# Side-chain changes in a minibinder against a Bacteroides leucine-rich repeat protein

Our target was a leucine-rich repeat protein from Bacteroides.

Target sequence: SGCKALTSVTIQEGVTRIGAMAFGDCRALTSVTIPQSVMEIGQWAFSNDQLTVKCLPTSPPSPSSPAPFTLKKLYVPASSVDSYKKAWEGAYKDIIFPL

Starting binder: GSKSKKSFTIIMTFEDGDKLRVSYDEEKKGIFVQFNEDKEPIRVTEKELEELLKKNDIPKHLRNFIFENLEIVMN

The two are predicted to dock like this:
Amino acid sequence: SGCKALTSVTIQEGVTRIGAMAFGDCRALTSVTIPQSVMEIGQWAFSNDQLTVKCLPTSPPSPSSPAPFTLKKLYVPASSVDSYKKAWEGAYKDIIFPL
Amino acid sequence: GSKSKKSFTIIMTFEDGDKLRVSYDEEKKGIFVQFNEDKEPIRVTEKELEELLKKNDIPKHLRNFIFENLEIVMN
């Protein structure tokens, strides 16, 4: 078949919103980088225990819980670790690391 | 810096290492697709882009995300 699974997505700076379920169907995805410009991430935008997410925004995007399932790792700016843990706790508290 | 220049780029990497780049170029007023960095970008219509994304099994919600952002920068 012509089916090749996506493993990575890079989004240009300037995007402000990632909608609900945006990456929810990307089951082979292992990495995504969320650019600094993003202010909002929809529910279930990514849901994959093999996925590493790098969130570049220094302020956590809204809403506070974009995925209810485990991610492999979530990297955030070192100065923002506590902010992300507060905003996104519940789903990510043990997998948030500084960039 | 001017706020009038609009652009959008997304790079999708597949398990075999192939890359699909979709961009809107404000200077050329067009949507461009590039398969891997060693090939030239090609200009596509919105309809051609949709067919290309489906052919490459890009999931529906990610296709919606792409077109939402293209709409923003094209208008």

Every structure and outcome here came from computation, and none was measured at the bench.

## Phenylalanine 14 to asparagine

We began in the binder's first strand, where Phe14 lay against the target's Lys4 and Leu6. Changing it to asparagine was predicted to be helpful, and this variant became the running best.

Asn14 kept the Lys4 contact and added a backbone hydrogen bond with the target's Thr7. In the binder's second helix, Phe65 reached the target's Arg17, and Asn69 hydrogen-bonded to the backbone of Thr16 and Arg17. The smaller side chain may have let the whole binder settle differently.

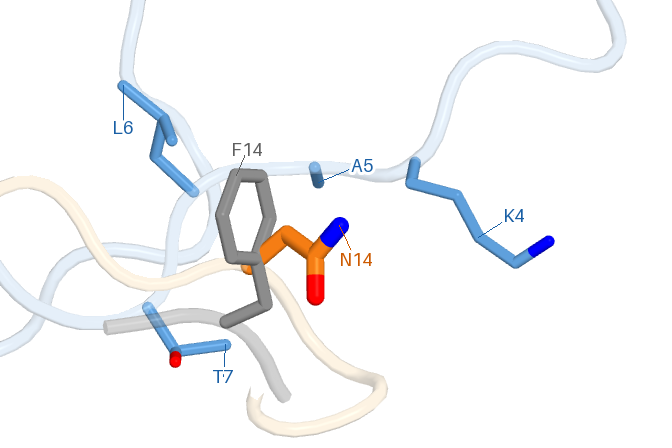
Phenylalanine 14 to asparagine, with the old side chain gray, the new one orange, and target residues Lys4 to Thr7 blue. In every panel, a dashed line is a polar contact in that particular model; the description keeps to bonds found in a majority of the models.

## Glutamate 15 to aspartate, aspartate 57 to glutamate

Next came two binder loop residues. Glu15 touched the target's Ala5 and Thr7, and Asp57 touched its Cys3. The modelled interaction got much weaker.

Asp15 kept the backbone bond to Ala5 but lost its packing, and Glu57 left Cys3. Both charges were preserved, so side-chain length probably mattered at one or both sites.

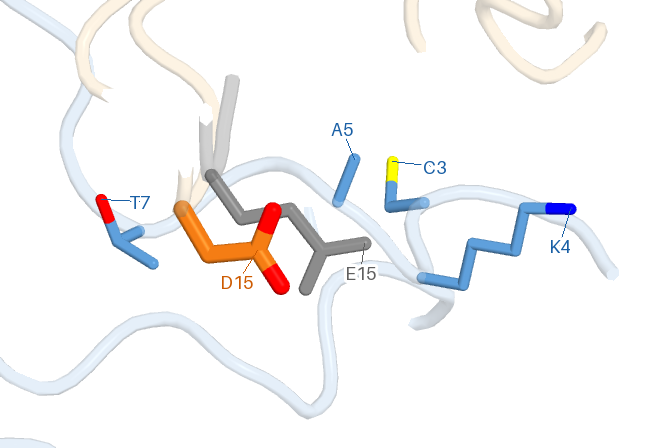
Glutamate 15 to aspartate, with target Cys3, Lys4, Ala5 and Thr7.

## Serine 7 to alanine, glutamate 68 to aspartate, isoleucine 72 to valine

These binder residues only grazed the target: Ser7 at Glu13 and Gly14, Glu68 at Arg17 and Gly19, and Ile72 at Thr16 and Arg17. The calculation disfavored trimming them.

Ala7 still brushed Gly14, while Asp68 and Val72 had no lasting contact. Perhaps even light touches at the rim added up.

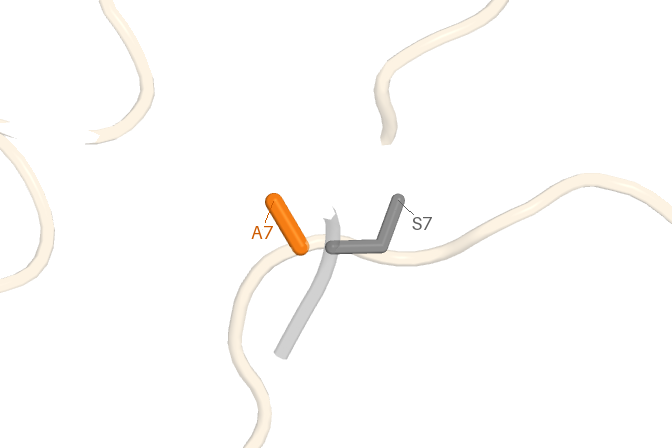
Serine 7 to alanine, with no target residue near enough to draw.

## Glutamate 15 to arginine, aspartate 16 to isoleucine, aspartate 57 to alanine

This variant removed three acids from the binder: Glu15 beside the target's Ala5 and Thr7, Asp16 in a salt bridge with Lys4, and Asp57 against Cys3. Predicted affinity decreased sharply.

Arg15 kept the old contacts, but the salt bridge and the Cys3 contact disappeared. Losing negative charge around a target lysine was a plausible cause.

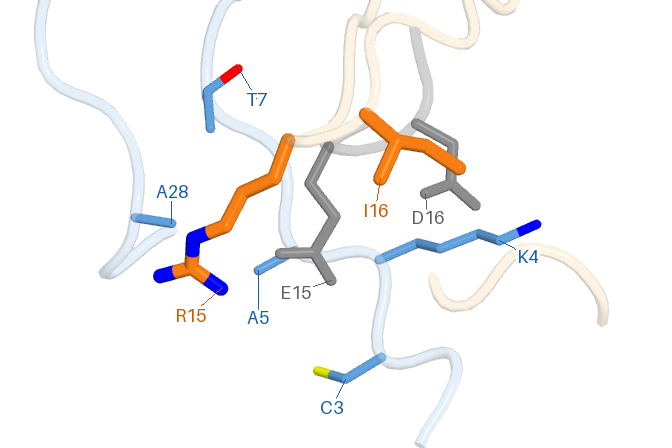
Glutamate 15 to arginine and aspartate 16 to isoleucine, with target Cys3, Lys4, Ala5 and Thr7.

## Glutamate 15 to arginine

What about that one change alone? Glu15, remember, bonded to the target's Ala5 through its backbone and rested on Ala5 and Thr7. The modelled interface deteriorated badly.

The backbone bond survived, but this time the packing went, and the binder's Asn14 and Asp16 stopped packing against the target's Lys4. Both arginine variants fared poorly, with or without that packing, suggesting that positive charge was unwelcome here.

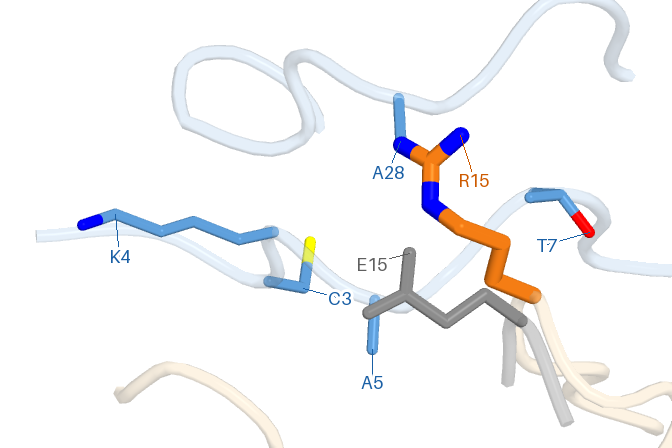
Glutamate 15 to arginine, with target Cys3, Lys4, Ala5 and Thr7.

## Phenylalanine 8 to lysine, isoleucine 72 to leucine

Phe8, in the binder's first strand, covered the target's Val15, while Ile72 skimmed Thr16 and Arg17. The pair was predicted to be very harmful.

The binder could no longer be placed reliably, leaving no contacts to read. A charge beside nonpolar Val15 might have been costly, though the leucine could have contributed.

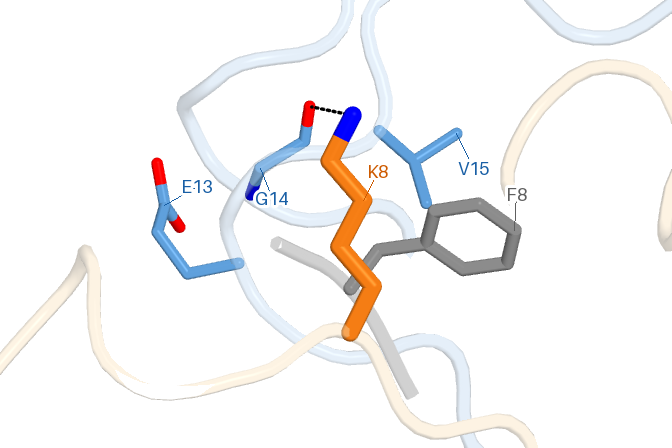
Phenylalanine 8 to lysine, with target Glu13, Gly14 and Val15.

## Aspartate 18 to serine

Asp18, in the binder's second strand, had bridged to the target's Lys4 at the start, but had no stable contact in the running best. With serine, the modelled interaction became far weaker.

Ser18 made no stable contact either, yet the second helix lost its links to the target's Thr16 and Arg17. Local contacts did not explain this.

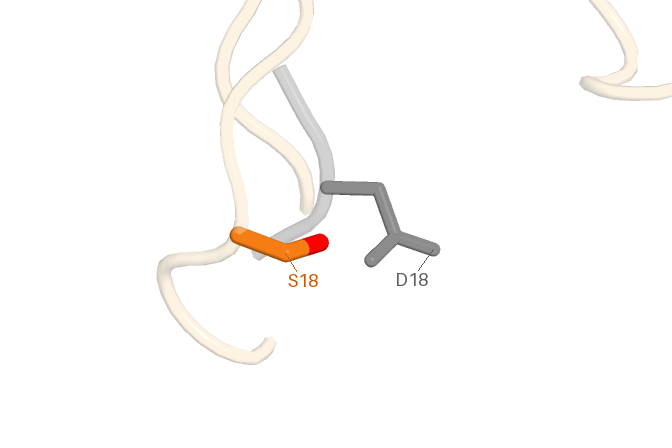
Aspartate 18 to serine, with no target residue within drawing range.

## Isoleucine 11 to tyrosine

The binder's Ile11 paired backbone to backbone with the target's Thr10, as neighboring strands do. Tyrosine lowered the predicted affinity.

Tyr11 kept that bond and added packing on Thr10, but the helix again lost its links to the target's Thr16 and Arg17. The bulky ring may have nudged the binder out of position.

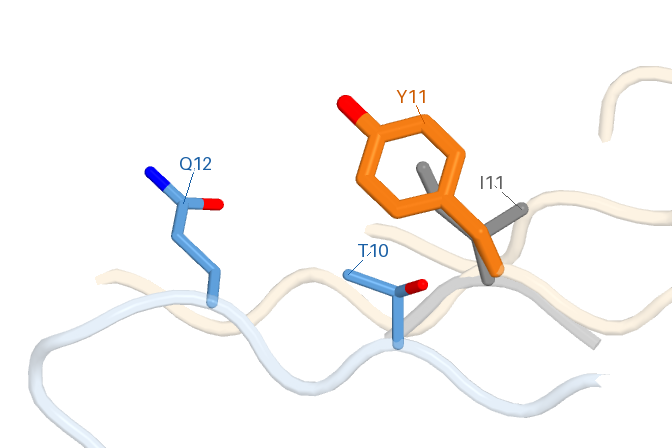
Isoleucine 11 to tyrosine, with target Thr10 and Gln12.

## Asparagine 69 to proline

In the binder's second helix, Asn69 hydrogen-bonded to the backbone of the target's Thr16 and Arg17. Proline was strongly disfavored by the calculation.

No dependable binding arrangement emerged. Proline cannot donate hydrogen bonds and tends to break helices, and either could have been responsible.

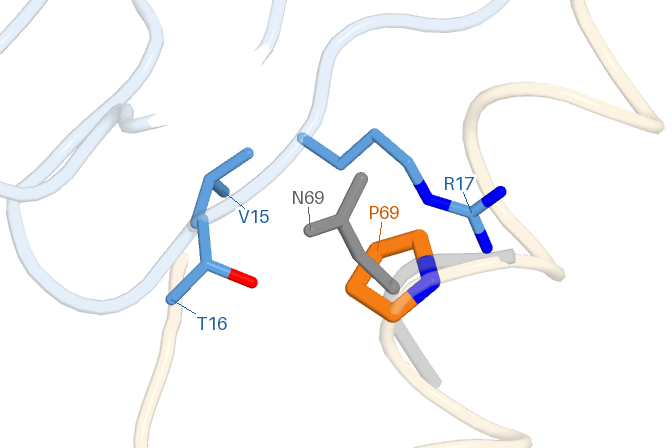
Asparagine 69 to proline, with target Val15, Thr16 and Arg17.

## Threonine 9 to valine, threonine 13 to valine, leucine 62 to phenylalanine

On the binder's strand, Thr9 paired with the target's Gln12, and Thr13 with Thr7 and Ser8. From the second helix, Leu62 only just reached the target's Leu6, Val9, Ala22, Phe23 and Cys26. The modelled interface improved, and this variant became the running best.

Both valines preserved the backbone bonds, and Val13 added packing on Ser8. Phe62 settled against Val9, Phe23 and Cys26. Its ring probably filled that hydrophobic patch better, although no change was tested alone.

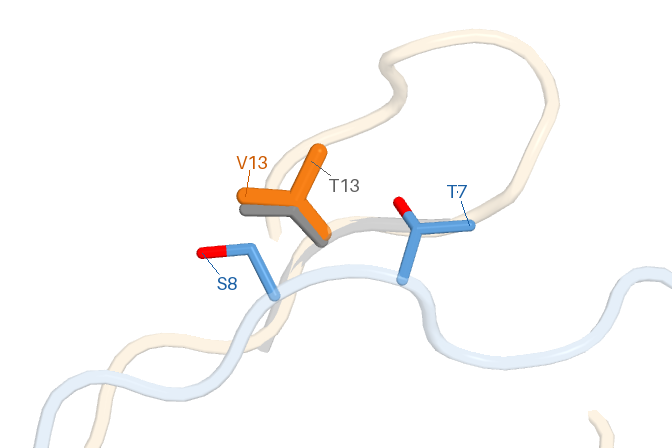
Threonine 13 to valine, with target Thr7 and Ser8.

## Isoleucine 10 to serine, glutamate 15 to lysine, asparagine 69 to lysine

The binder's Ile10 and Asn69 both touched the target's Val15, with Asn69 also bonding to Thr16 and Arg17. Glu15 still sat against Ala5 and Thr7. Predicted affinity fell steeply.

The binder's placement became uncertain. Lys15 repeated the earlier charge reversal, but a lost nonpolar contact or a lysine near the target's Arg17 could also have hurt.

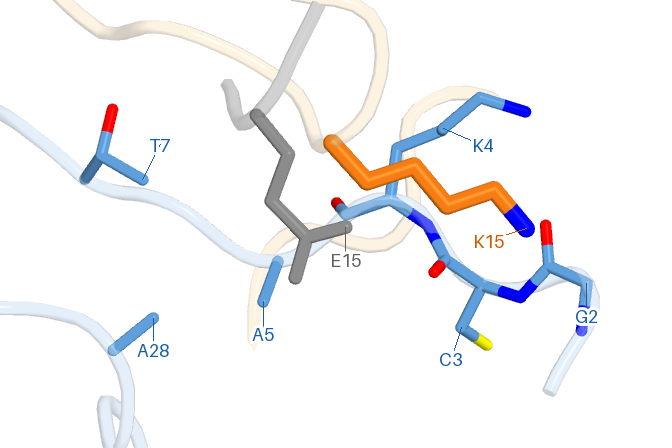
Glutamate 15 to lysine, laid onto the earlier design's pose, with target Cys3, Lys4, Ala5 and Thr7.

## Phenylalanine 8 to valine, isoleucine 11 to threonine

Back on the binder's strand, Phe8 lay on the target's Gly14 and Val15, and Ile11 paired with Thr10. The calculation favored this variant, making it the running best.

Val8 hardly reached Val15, the binder's Ile10 lost it, and Thr11 simply kept the backbone bond. Valine and threonine both suit strands, but the contacts did not account for the gain.

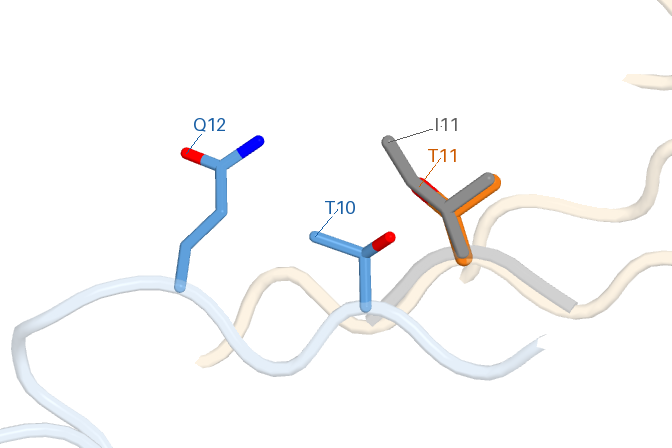
Isoleucine 11 to threonine, with target Thr10 and Gln12.

## Asparagine 56 to tyrosine, phenylalanine 62 to tyrosine

Asn56, in the binder's first helix, brushed the target's Lys4, while Phe62 rested on Val9, Phe23 and Cys26. The two tyrosines were predicted to be highly harmful.

Tyr56 found no lasting partner, Tyr62 traded Cys26 for Leu6, and the binder's Asp16 lost its salt bridge to Lys4. A hydroxyl may have suited the hydrophobic patch poorly, though either change could have been responsible.

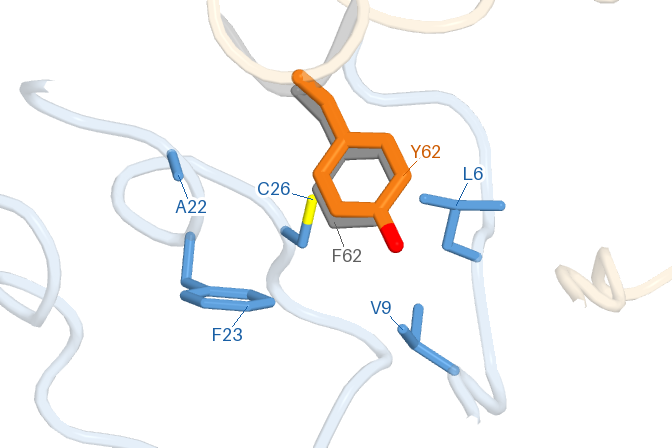
Phenylalanine 62 to tyrosine, with target Leu6, Val9, Ala22, Phe23 and Cys26.

## Threonine 11 to isoleucine, asparagine 14 to phenylalanine

Here two starting residues returned to the binder, replacing Thr11, paired with the target's Thr10, and Asn14, which touched Lys4 and bonded to Thr7. The modelled interaction got weaker.

Ile11 packed against Thr10 and Phe14 regained Leu6, but position 14 lost its Thr7 bond. That echoed the first variant and suggested that extra nonpolar contact did not compensate.

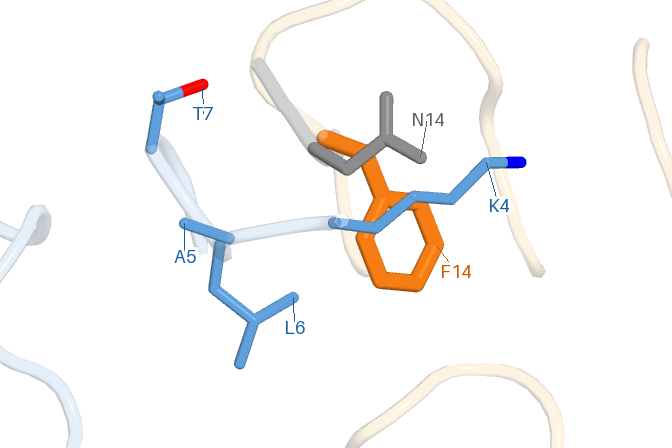
Asparagine 14 to phenylalanine, with target Lys4 to Thr7.

## Valine 13 to arginine

The binder's Val13 paired with the target's Thr7 and Ser8 and leaned on Ser8. Arginine was predicted to be harmless, with no clear gain, so valine stayed.

Arg13 retained the strand pairing and Ser8 packing, though an additional bond to Thr7 went. This position apparently worked mainly through its backbone.

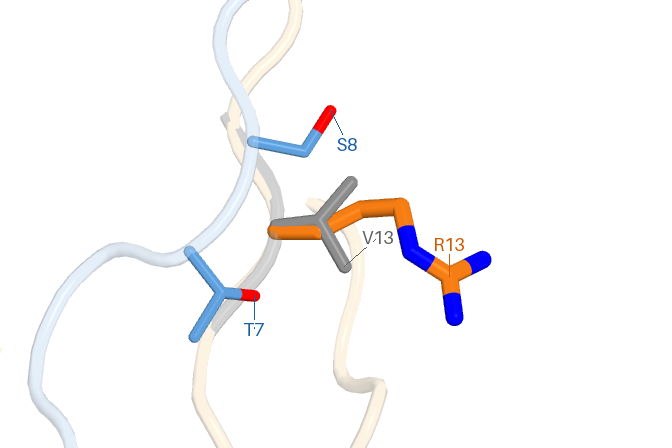
Valine 13 to arginine, with target Thr7 and Ser8.

## Lysine 5 to arginine, methionine 12 to alanine, histidine 61 to phenylalanine

In the binder, loop residue Lys5 grazed the target's Gly14, strand residue Met12 touched Leu6, and helix residue His61 touched Met21. The modelled interface deteriorated.

Arg5 had no lasting contact, while Ala12 and Phe61 kept their partners. Alanine may have covered Leu6 less fully, but the contacts singled out no cause.

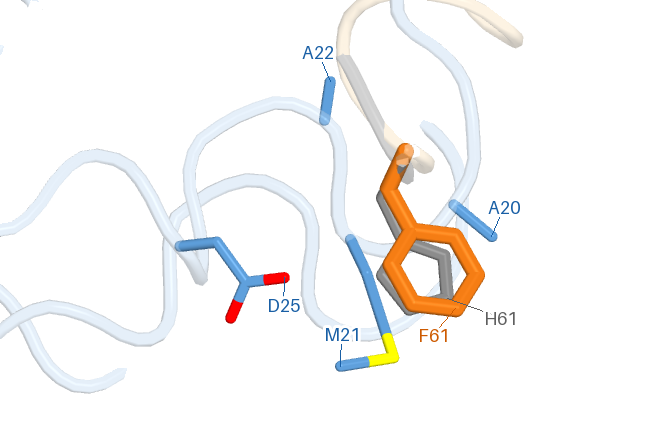
Histidine 61 to phenylalanine, with target Ala20, Met21, Ala22 and Asp25.

## What this target wants from a binder

The best design carried Val8, Val9, Thr11, Val13, Asn14 and Phe62. Its interface was confidently modelled, and its predicted binding was far stronger than the starting binder's.

Final binder: GSKSKKSVVITMVNEDGDKLRVSYDEEKKGIFVQFNEDKEPIRVTEKELEELLKKNDIPKHFRNFIFENLEIVMN

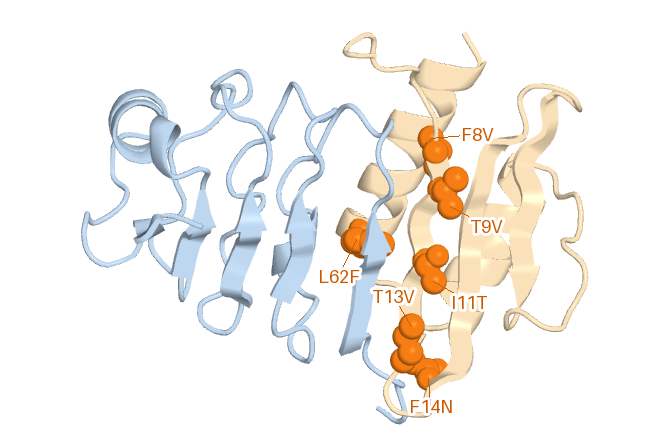
The final complex, target pale blue and binder pale orange, with side chains that differ from the start as orange spheres.

The predictions favored a binder strand whose positions 9, 11 and 13 paired with the target's backbone from Thr7 to Gln12. Compact, branched side chains suited it, although position 13 tolerated arginine, and asparagine was preferred over phenylalanine at 14. Around the target's Lys4, they favored keeping the binder's acids: Glu15, Asp16, Asp57 and, less explicably, Asp18.

In the binder's second helix, the favored design placed Phe62 on the target's Val9, Phe23 and Cys26, spread Phe65 across Ile11, Val15, Arg17, Ile18 and Ala22, and bonded Asn69 to the backbone of Thr16 and Arg17.

The calculations argued against arginine at binder position 15, tyrosine at 11, serine at 18 and proline at 69. Lysine at 8 and tyrosine at 62 were also suspect, though each was seen only alongside another change.